User: What surface does this 77-residue minibinder cover on the Peptidase C39 domain-containing protein from Salmonella enterica I?

Target: MTRAAPDVEEVLSERALSQWAQAISYVAGHYRVACSPGSIQANAPWFRGKSRTTALTQLARQAGLSFHAPDIDKTAFSQWRLPLVVELRDGQLLVIEHVNGEDAVDVFVIEEEGQRNRLTLSELLPEILYVAALRPLSALKDSRVDRYISRFKPDWMRELVLQDIRPYLPGRRLSD

Starting binder: MSDAKRRGREFIAELKASDDPKEREIADFLEEFLNETPDEELMEEALFLENLFEANQIAKAIYQLSIVIEEAYRAQQ

Structure prediction before any mutation:
């Protein structure tokens, strides 16, 4: 049965939430973010009934990660942006970890024991249905954050960014 | 070496031509970013901005600029 492309309002199945919890924990490990994979996995069912974006954003935050779903046709699979989590048409999750030359990527397959494979990127691309970028929230403690925020001239830009990052900046002072 | 900045400014010019006032204000920020960031640090700083923000209108524009910069650097190899 062919699964429809994920819509923004898609509600993830319990199995899909469990697999995403594994992927999120795996990426947290890549960045050496302290998190409890067992807690993330145990909390995944709590997000049943929530939209895909809400559920994944909240799961990622529990692992100390931000969540972003770039457009597939605008996603660059360069080493600078890896790891990236991809969901294939059959529901399989992969973490793309390395670029090897022009058209090969190393992936970690999200399954019970997980395994690493080398795949051909050009053959993989048509099978990708969803891409997620997961990054450490600790990057918000970098001193450059204040510098860039102070450059937002209109209040709406500053407020939009601060709405997203302020909860993750305890004890931090932003430039006025 | 400034091919990345030239291509980045071309993207920003398209954003300045937008009929959305918010996109034009985002373009002003990105232009300042390009002007103030040394060429040697451009790709690293662009990636830092890309990773700093979540999915919003600013983050999408930063992401697009980062792609333009990266493509310029790859074309020089």
């Amino acid at each position: 049965m062919t699964r429809a492309a994920p819509d923004v309002e898609e509600v993830l199945s319990e199995r899909a939430l469990s697999q995403w919890a594994q992927a999120i924990s795996y990426v947290a490990g890549h960045y050496r973010v302290a998190c409890s994979p067992g807690s993330i996995q145990a909390n995944a069912p709590w997000f049943r009934g929530k939209s895909r974006t809400t559920a994944l954003t909240q799961l990622a935050r529990q692992a100390g990660l931000s969540f972003h779903a770039p457009d597939i046709d605008k996603t660059a699979f360069s080493q600078w942006r890896l790891p990236l989590v991809v969901e294939l048409r059959d529901g399989q999750l992969l973490v793309i970890e390395h670029v090897n030359g022009e058209d090969a990527v190393d992936v970690f397959v999200i399954e019970e024991e997980g395994q690493r494979n080398r795949l051909t990127l050009s053959e993989l691309l048509p099978e990708i249905l969803y891409v997620a970028a997961l990054r450490p929230l600790s990057a918000l403690k970098d001193s450059r954050v204040d510098r860039y925020i102070s450059r937002f001239k209109p209040d709406w830009m500053r407020e939009l960014v601060l709405q997203d990052i302020r909860p993750y900046l305890p004890g931090r002072r932003l430039s006025d | 070496m400034s091919d990345a900045k030239r291509r980045g400014r071309e993207f920003i010019a398209e954003l300045k031509a937008s009929d959305d006032p918010k996109e034009r204000e985002i373009a002003d920020f990105l232009e300042e970013f390009l002007n103030e960031t040394p060429d040697e640090e451009l790709m690293e700083e662009a990636l830092f901005l890309e990773n700093l923000f979540e999915a919003n209108q600013i983050a999408k524009a930063i992401y697009q600029l980062s792609i333009v910069i990266e493509e310029a650097y790859r074309a020089q190899q």

Expert: It covers a helical, largely hydrophobic patch around target Y148, F152, W156 and M157, and extends to S78, W80 and R81. Every structure and binding outcome here comes from computation, not measurement.

User: Is the candidate with K22W, F29V and E70Y beneficial, detrimental or neutral?

Expert: Strongly detrimental in the prediction, with no reliable placement on the target. Binder K22 originally rests on target W156, F29 on Y148, R151, F152 and M157, and E70 bonds to S78 and R81. Valine probably underfills its patch, and tyrosine cannot keep the salt bridge to R81.

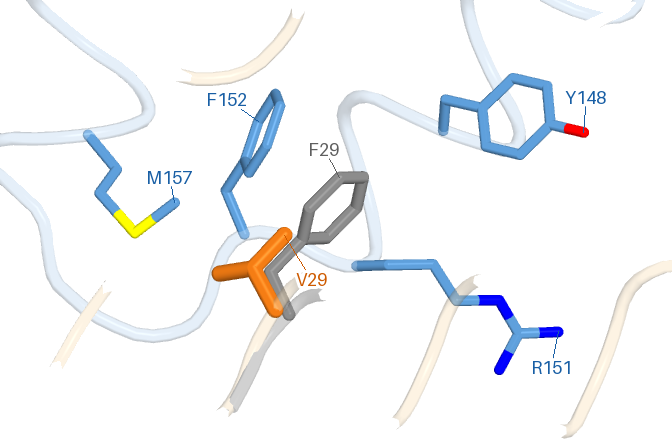
F29V overlaid on the earlier pose, old side chain gray and new orange, with target Y148, R151, F152 and M157 blue. Each close-up shows one of several predicted models, with close polar atoms joined by dashes; the text goes by what most predictions agree on, which may be fewer bonds.

User: What do F33M, M43Q and E70D do to the strength of the complex?

Expert: They are predicted to weaken it greatly, leaving the pose uncertain. Binder F33 and M43 originally lean on target Y148 and W80. One loses its ring and the other turns polar, while the shorter aspartate may not reach target S78 and R81.

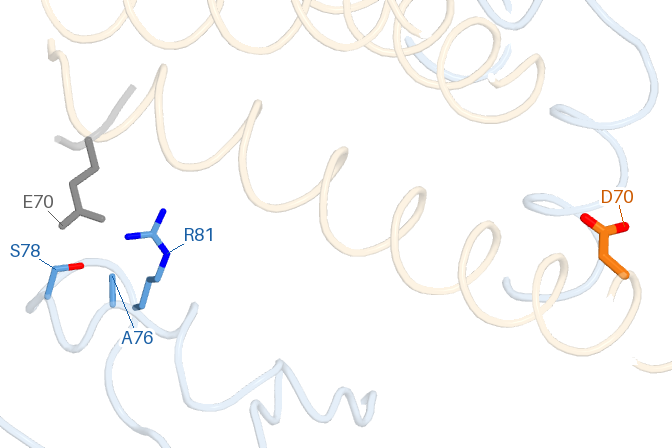
E70D overlaid on the earlier pose beside target A76, S78 and R81.

User: Does E36S with F53V outperform the running best?

Expert: No, its predicted binding is far poorer, with no dependable pose. Serine gives up the salt bridge to target R151, and valine offers less surface than the ring that meets target F152 and V161.

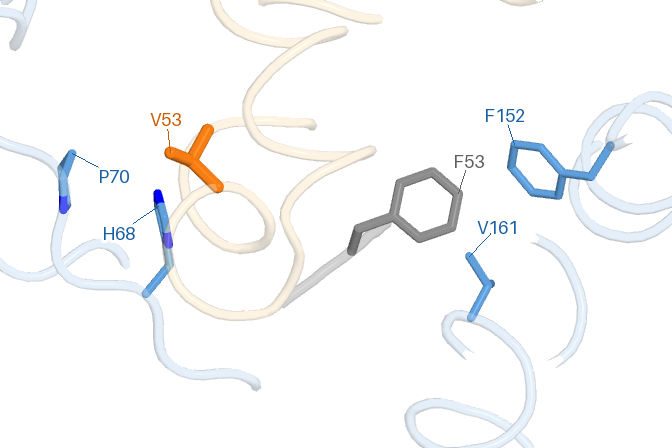
F53V overlaid on the earlier pose near target F152 and V161.

User: I only have budget for improved binding. Does F29Y with E44G qualify?

Expert: It doesn't; modelled binding drops sharply and the placement is unresolved. The added hydroxyl may suit the patch at target F152 and M157 poorly. Binder E44 only grazes target R144, but glycine could loosen the binder's third helix.

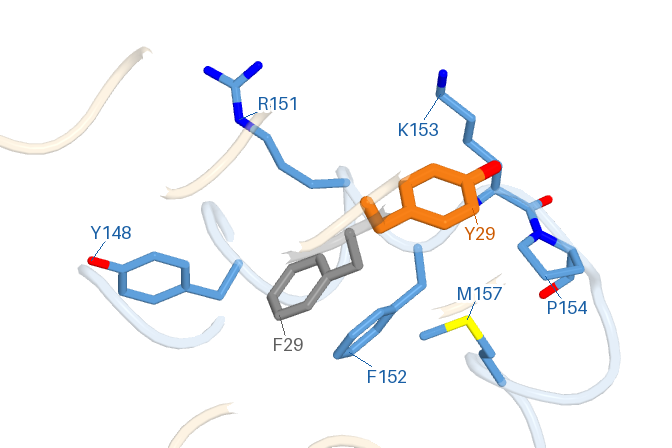
F29Y overlaid on the earlier pose among target Y148, R151, F152 and M157.

User: How would you label E25R, E32D and E70M together?

Expert: Heavily detrimental, by prediction, and without a trustworthy pose. Binder E25 originally hydrogen-bonds to target W156, while E32 and E70 pair with target R151 and R81. Reversing, shortening and removing these charged groups plausibly disturbs all three links.

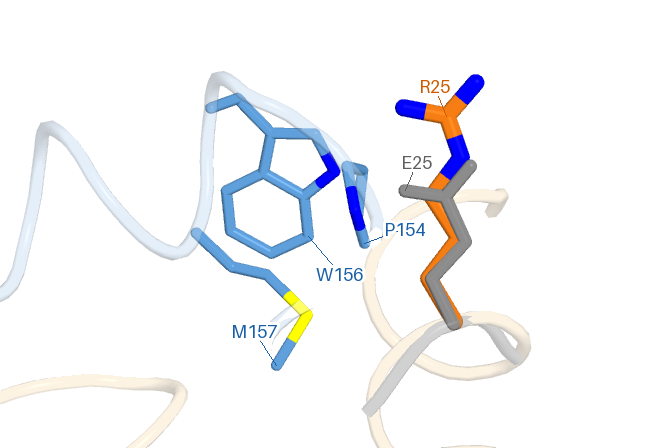
E25R overlaid on the earlier pose beside target P154, W156 and M157.

User: How do E25W, I26M and L49D affect the complex?

Expert: They weaken it severely in the model, and no clear pose emerges. Binder E25 and I26 both touch target W156 beforehand, and L49 lies against target Y148, where burying an aspartate is probably costly.

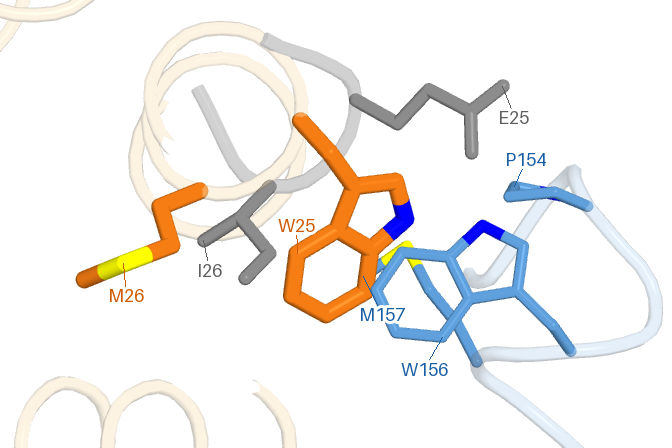
E25W and I26M overlaid on the earlier pose near target P154, W156 and M157.

User: Does K22R with E54N beat the running best?

Expert: Yes, it is predicted to bind better, and both replacements carry forward. Binder R22 still rests on target W156. Binder E54 pairs with target R61 but sits near the like charge of D164; asparagine instead hydrogen-bonds to target H68 and, through its own backbone, D164. Relieving repulsion may outweigh the lost salt bridge.

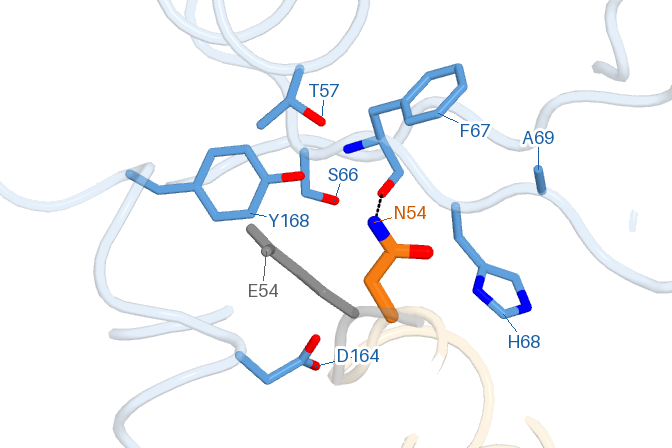
E54N with target S66, H68 and D164.

User: Do E23D, Y63W and Q64K earn a place in my budget?

Expert: They do; predicted binding rises, making this the running best. Binder Y63 hydrogen-bonds to target K74 and T75, whereas tryptophan spreads across H68, P70, R81 and A133. That broader packing is a likely contributor, since binder D23 has no lasting contact and K64 only brushes target D71. Binder N54 also changes partners, bonding to target S66 and the A133 backbone and touching R135.

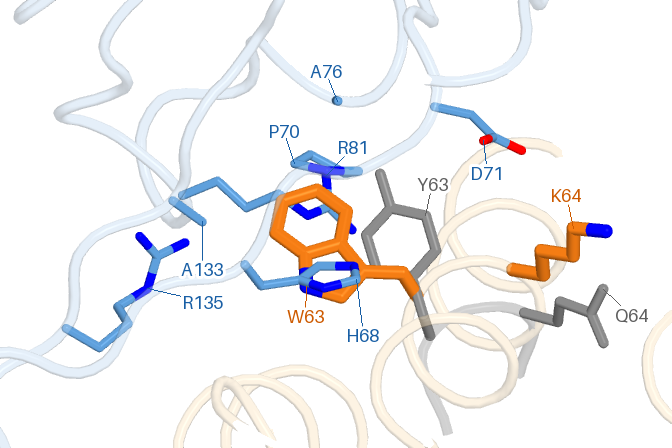
Y63W and Q64K with target H68, P70, D71, R81 and A133.

User: Which label fits E44D with N54D?

Expert: Detrimental, by a large predicted margin. Binder position 44 loses its faint touch on target R144. Binder D54 bonds to target R61 and the F67 backbone but abandons S66 and A133, suggesting that a new salt bridge need not repay the loss of an amide's hydrogen bonds.

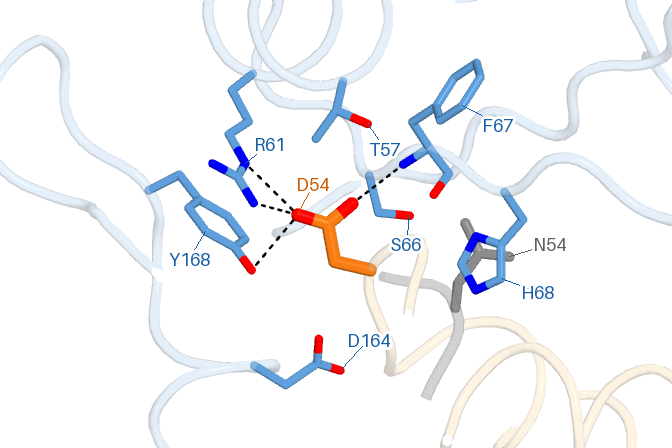
N54D with target R61, S66, F67 and D164.

User: What happens to the complex with L47I and N54E?

Expert: It is expected to weaken. Binder I47 keeps leucine's contacts with target W80 and R81. Binder E54 loses the bonds to target S66 and A133 and lies against D164, where two negative charges may repel.

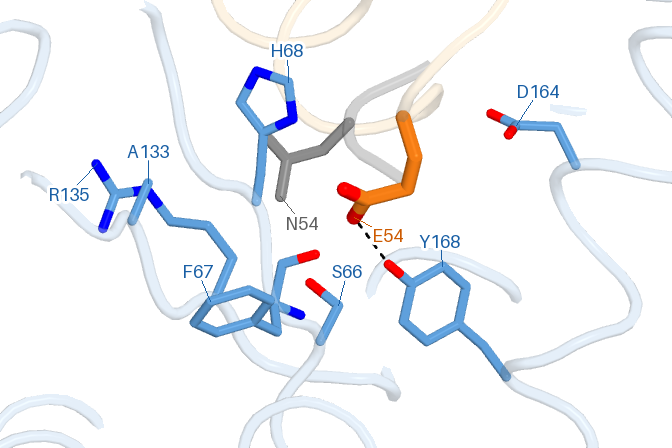
N54E with target S66, H68, A133 and D164.

User: Is N54S with A59P an improvement on the running best?

Expert: No, it falls far behind in predicted binding, and the pose shifts. Binder S54 bonds to target D164 instead of S66 and A133, while binder position 59 moves from target H68 to W156 and L160. Binder N51 also loses target R135. Proline may distort the fourth helix, though its effect isn't isolated.

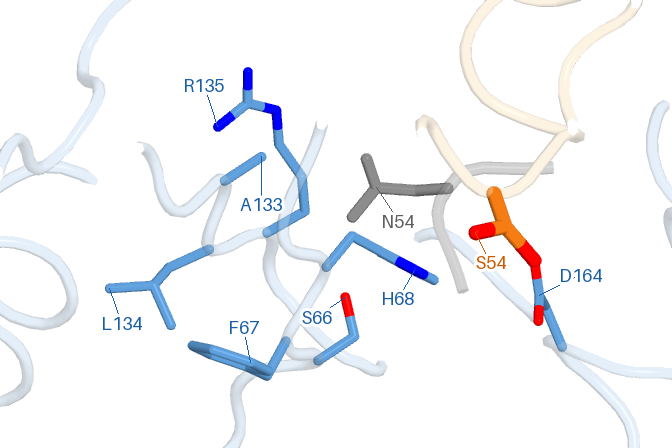
N54S with target S66, A133, R135 and D164.

User: Would L47R with E70Y qualify for funding?

Expert: It wouldn't; computed binding falls steeply, with no settled pose. Arginine puts a positive charge where leucine meets target W80 and R81, and tyrosine removes an acidic partner of R81. Both changes seem ill suited to that basic residue.

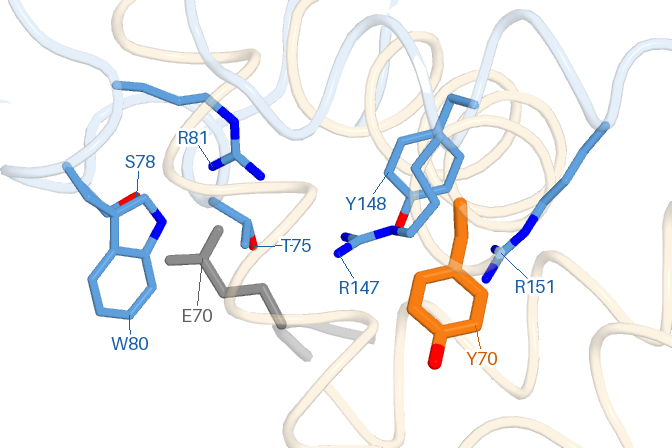
E70Y overlaid on the earlier pose near target T75, S78, W80 and R81.

User: Is F48V with N51W beneficial, detrimental or neutral?

Expert: Beneficial in the prediction, so it becomes the running best. Binder W51 trades a hydrogen bond to target R135 for packing across Y31, R135, P136 and A139. Valine keeps only target R144 from phenylalanine's contacts, but binder L52 and F53 pick up target D142 and V145. The smaller residue may make room for the larger one, though neither is tested alone.

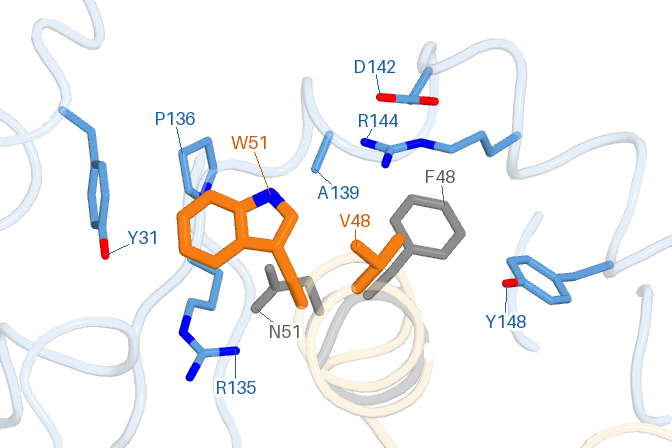
N51W and F48V with target Y31, R135, P136, A139 and R144.

User: What do V48F and I58V do to binding strength?

Expert: They reduce it greatly in the model. Binder F48 regains target D142, V145 and Y148, while binder position 58 leaves target F152 for W156, M157 and V161. Binder E50 loses target W80 and its salt bridge to R135. Two large rings at binder positions 48 and 51 may fit poorly together, but the shorter V58 could also matter.

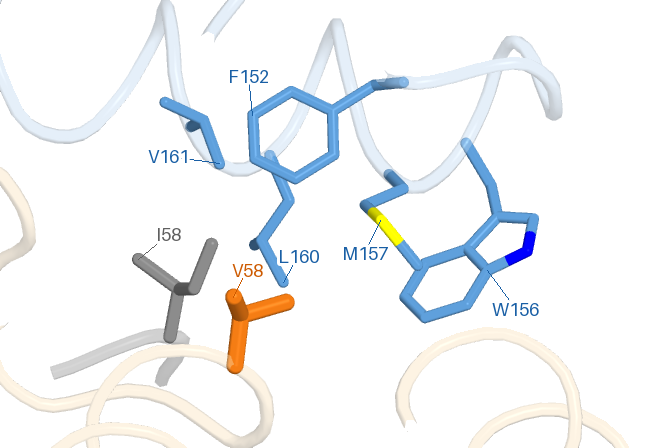
I58V with target F152, W156, M157 and V161.

User: Does the candidate with E25D, V48F and W51G surpass the running best?

Expert: No, it is predicted to bind much more weakly. Binder D25 keeps target P154 and W156, and F48 recovers its wider contacts. Glycine makes a backbone hydrogen bond to target S66 but forfeits all the tryptophan's packing, a plausible source of the loss.

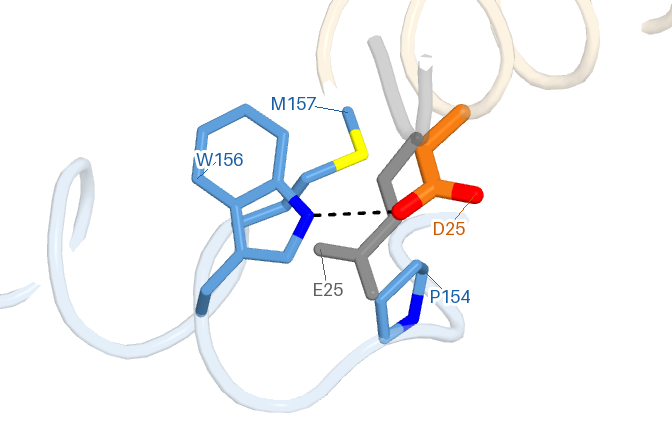
E25D with target P154, W156 and M157.

User: Does A55D with N56Q merit my budget?

Expert: It doesn't; predicted binding goes down. Binder position 55 goes from skimming target F67 and D164 to touching L160, while binder Q56 leaves L160 and bonds to the backbone of target F67 and A69. Binder F29 loses target Y148, and binder E50 its packing on target W80 and R81. These mixed changes don't clearly explain the result.

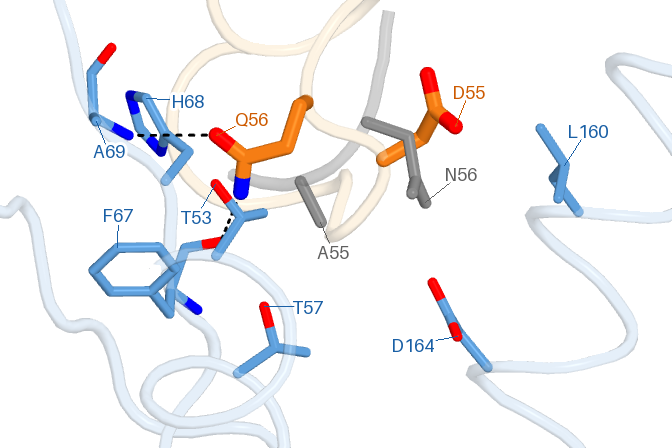
N56Q and A55D with target F67, H68, A69 and L160.

User: Which design is best overall?

Expert: The one carrying K22R, E23D, F48V, N51W, E54N, Y63W and Q64K. Its interface is confidently modelled, and its predicted binding is far better than the starting binder's.

Final binder: MSDAKRRGREFIAELKASDDPRDREIADFLEEFLNETPDEELMEEALVLEWLFNANQIAKAIWKLSIVIEEAYRAQQ

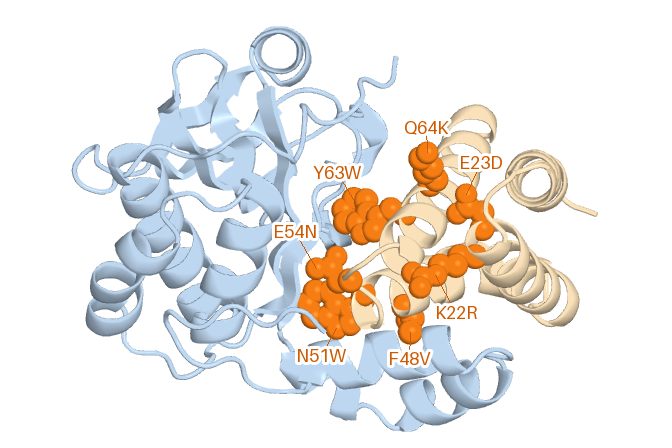
The final complex, target pale blue and binder pale orange, with side chains that differ from the start as orange spheres.

User: What does this target want from a binder?

Expert: The predictions favor broad aromatic packing: binder F29 and F53 on the target patch around Y148 and F152, binder W63 by target H68 and P70, and binder W51 by target Y31 and P136, accompanied by a small residue at binder 48. They also favor a neutral amide at binder 54 and glutamate at binder 70, reaching target S78 and R81.

They disfavor acids at binder 54, charges replacing binder L47 or L49, smaller side chains at 29, 51 or 53, and glycine or proline in the interface helices. Because the replacements come in groups, each preference remains an inference.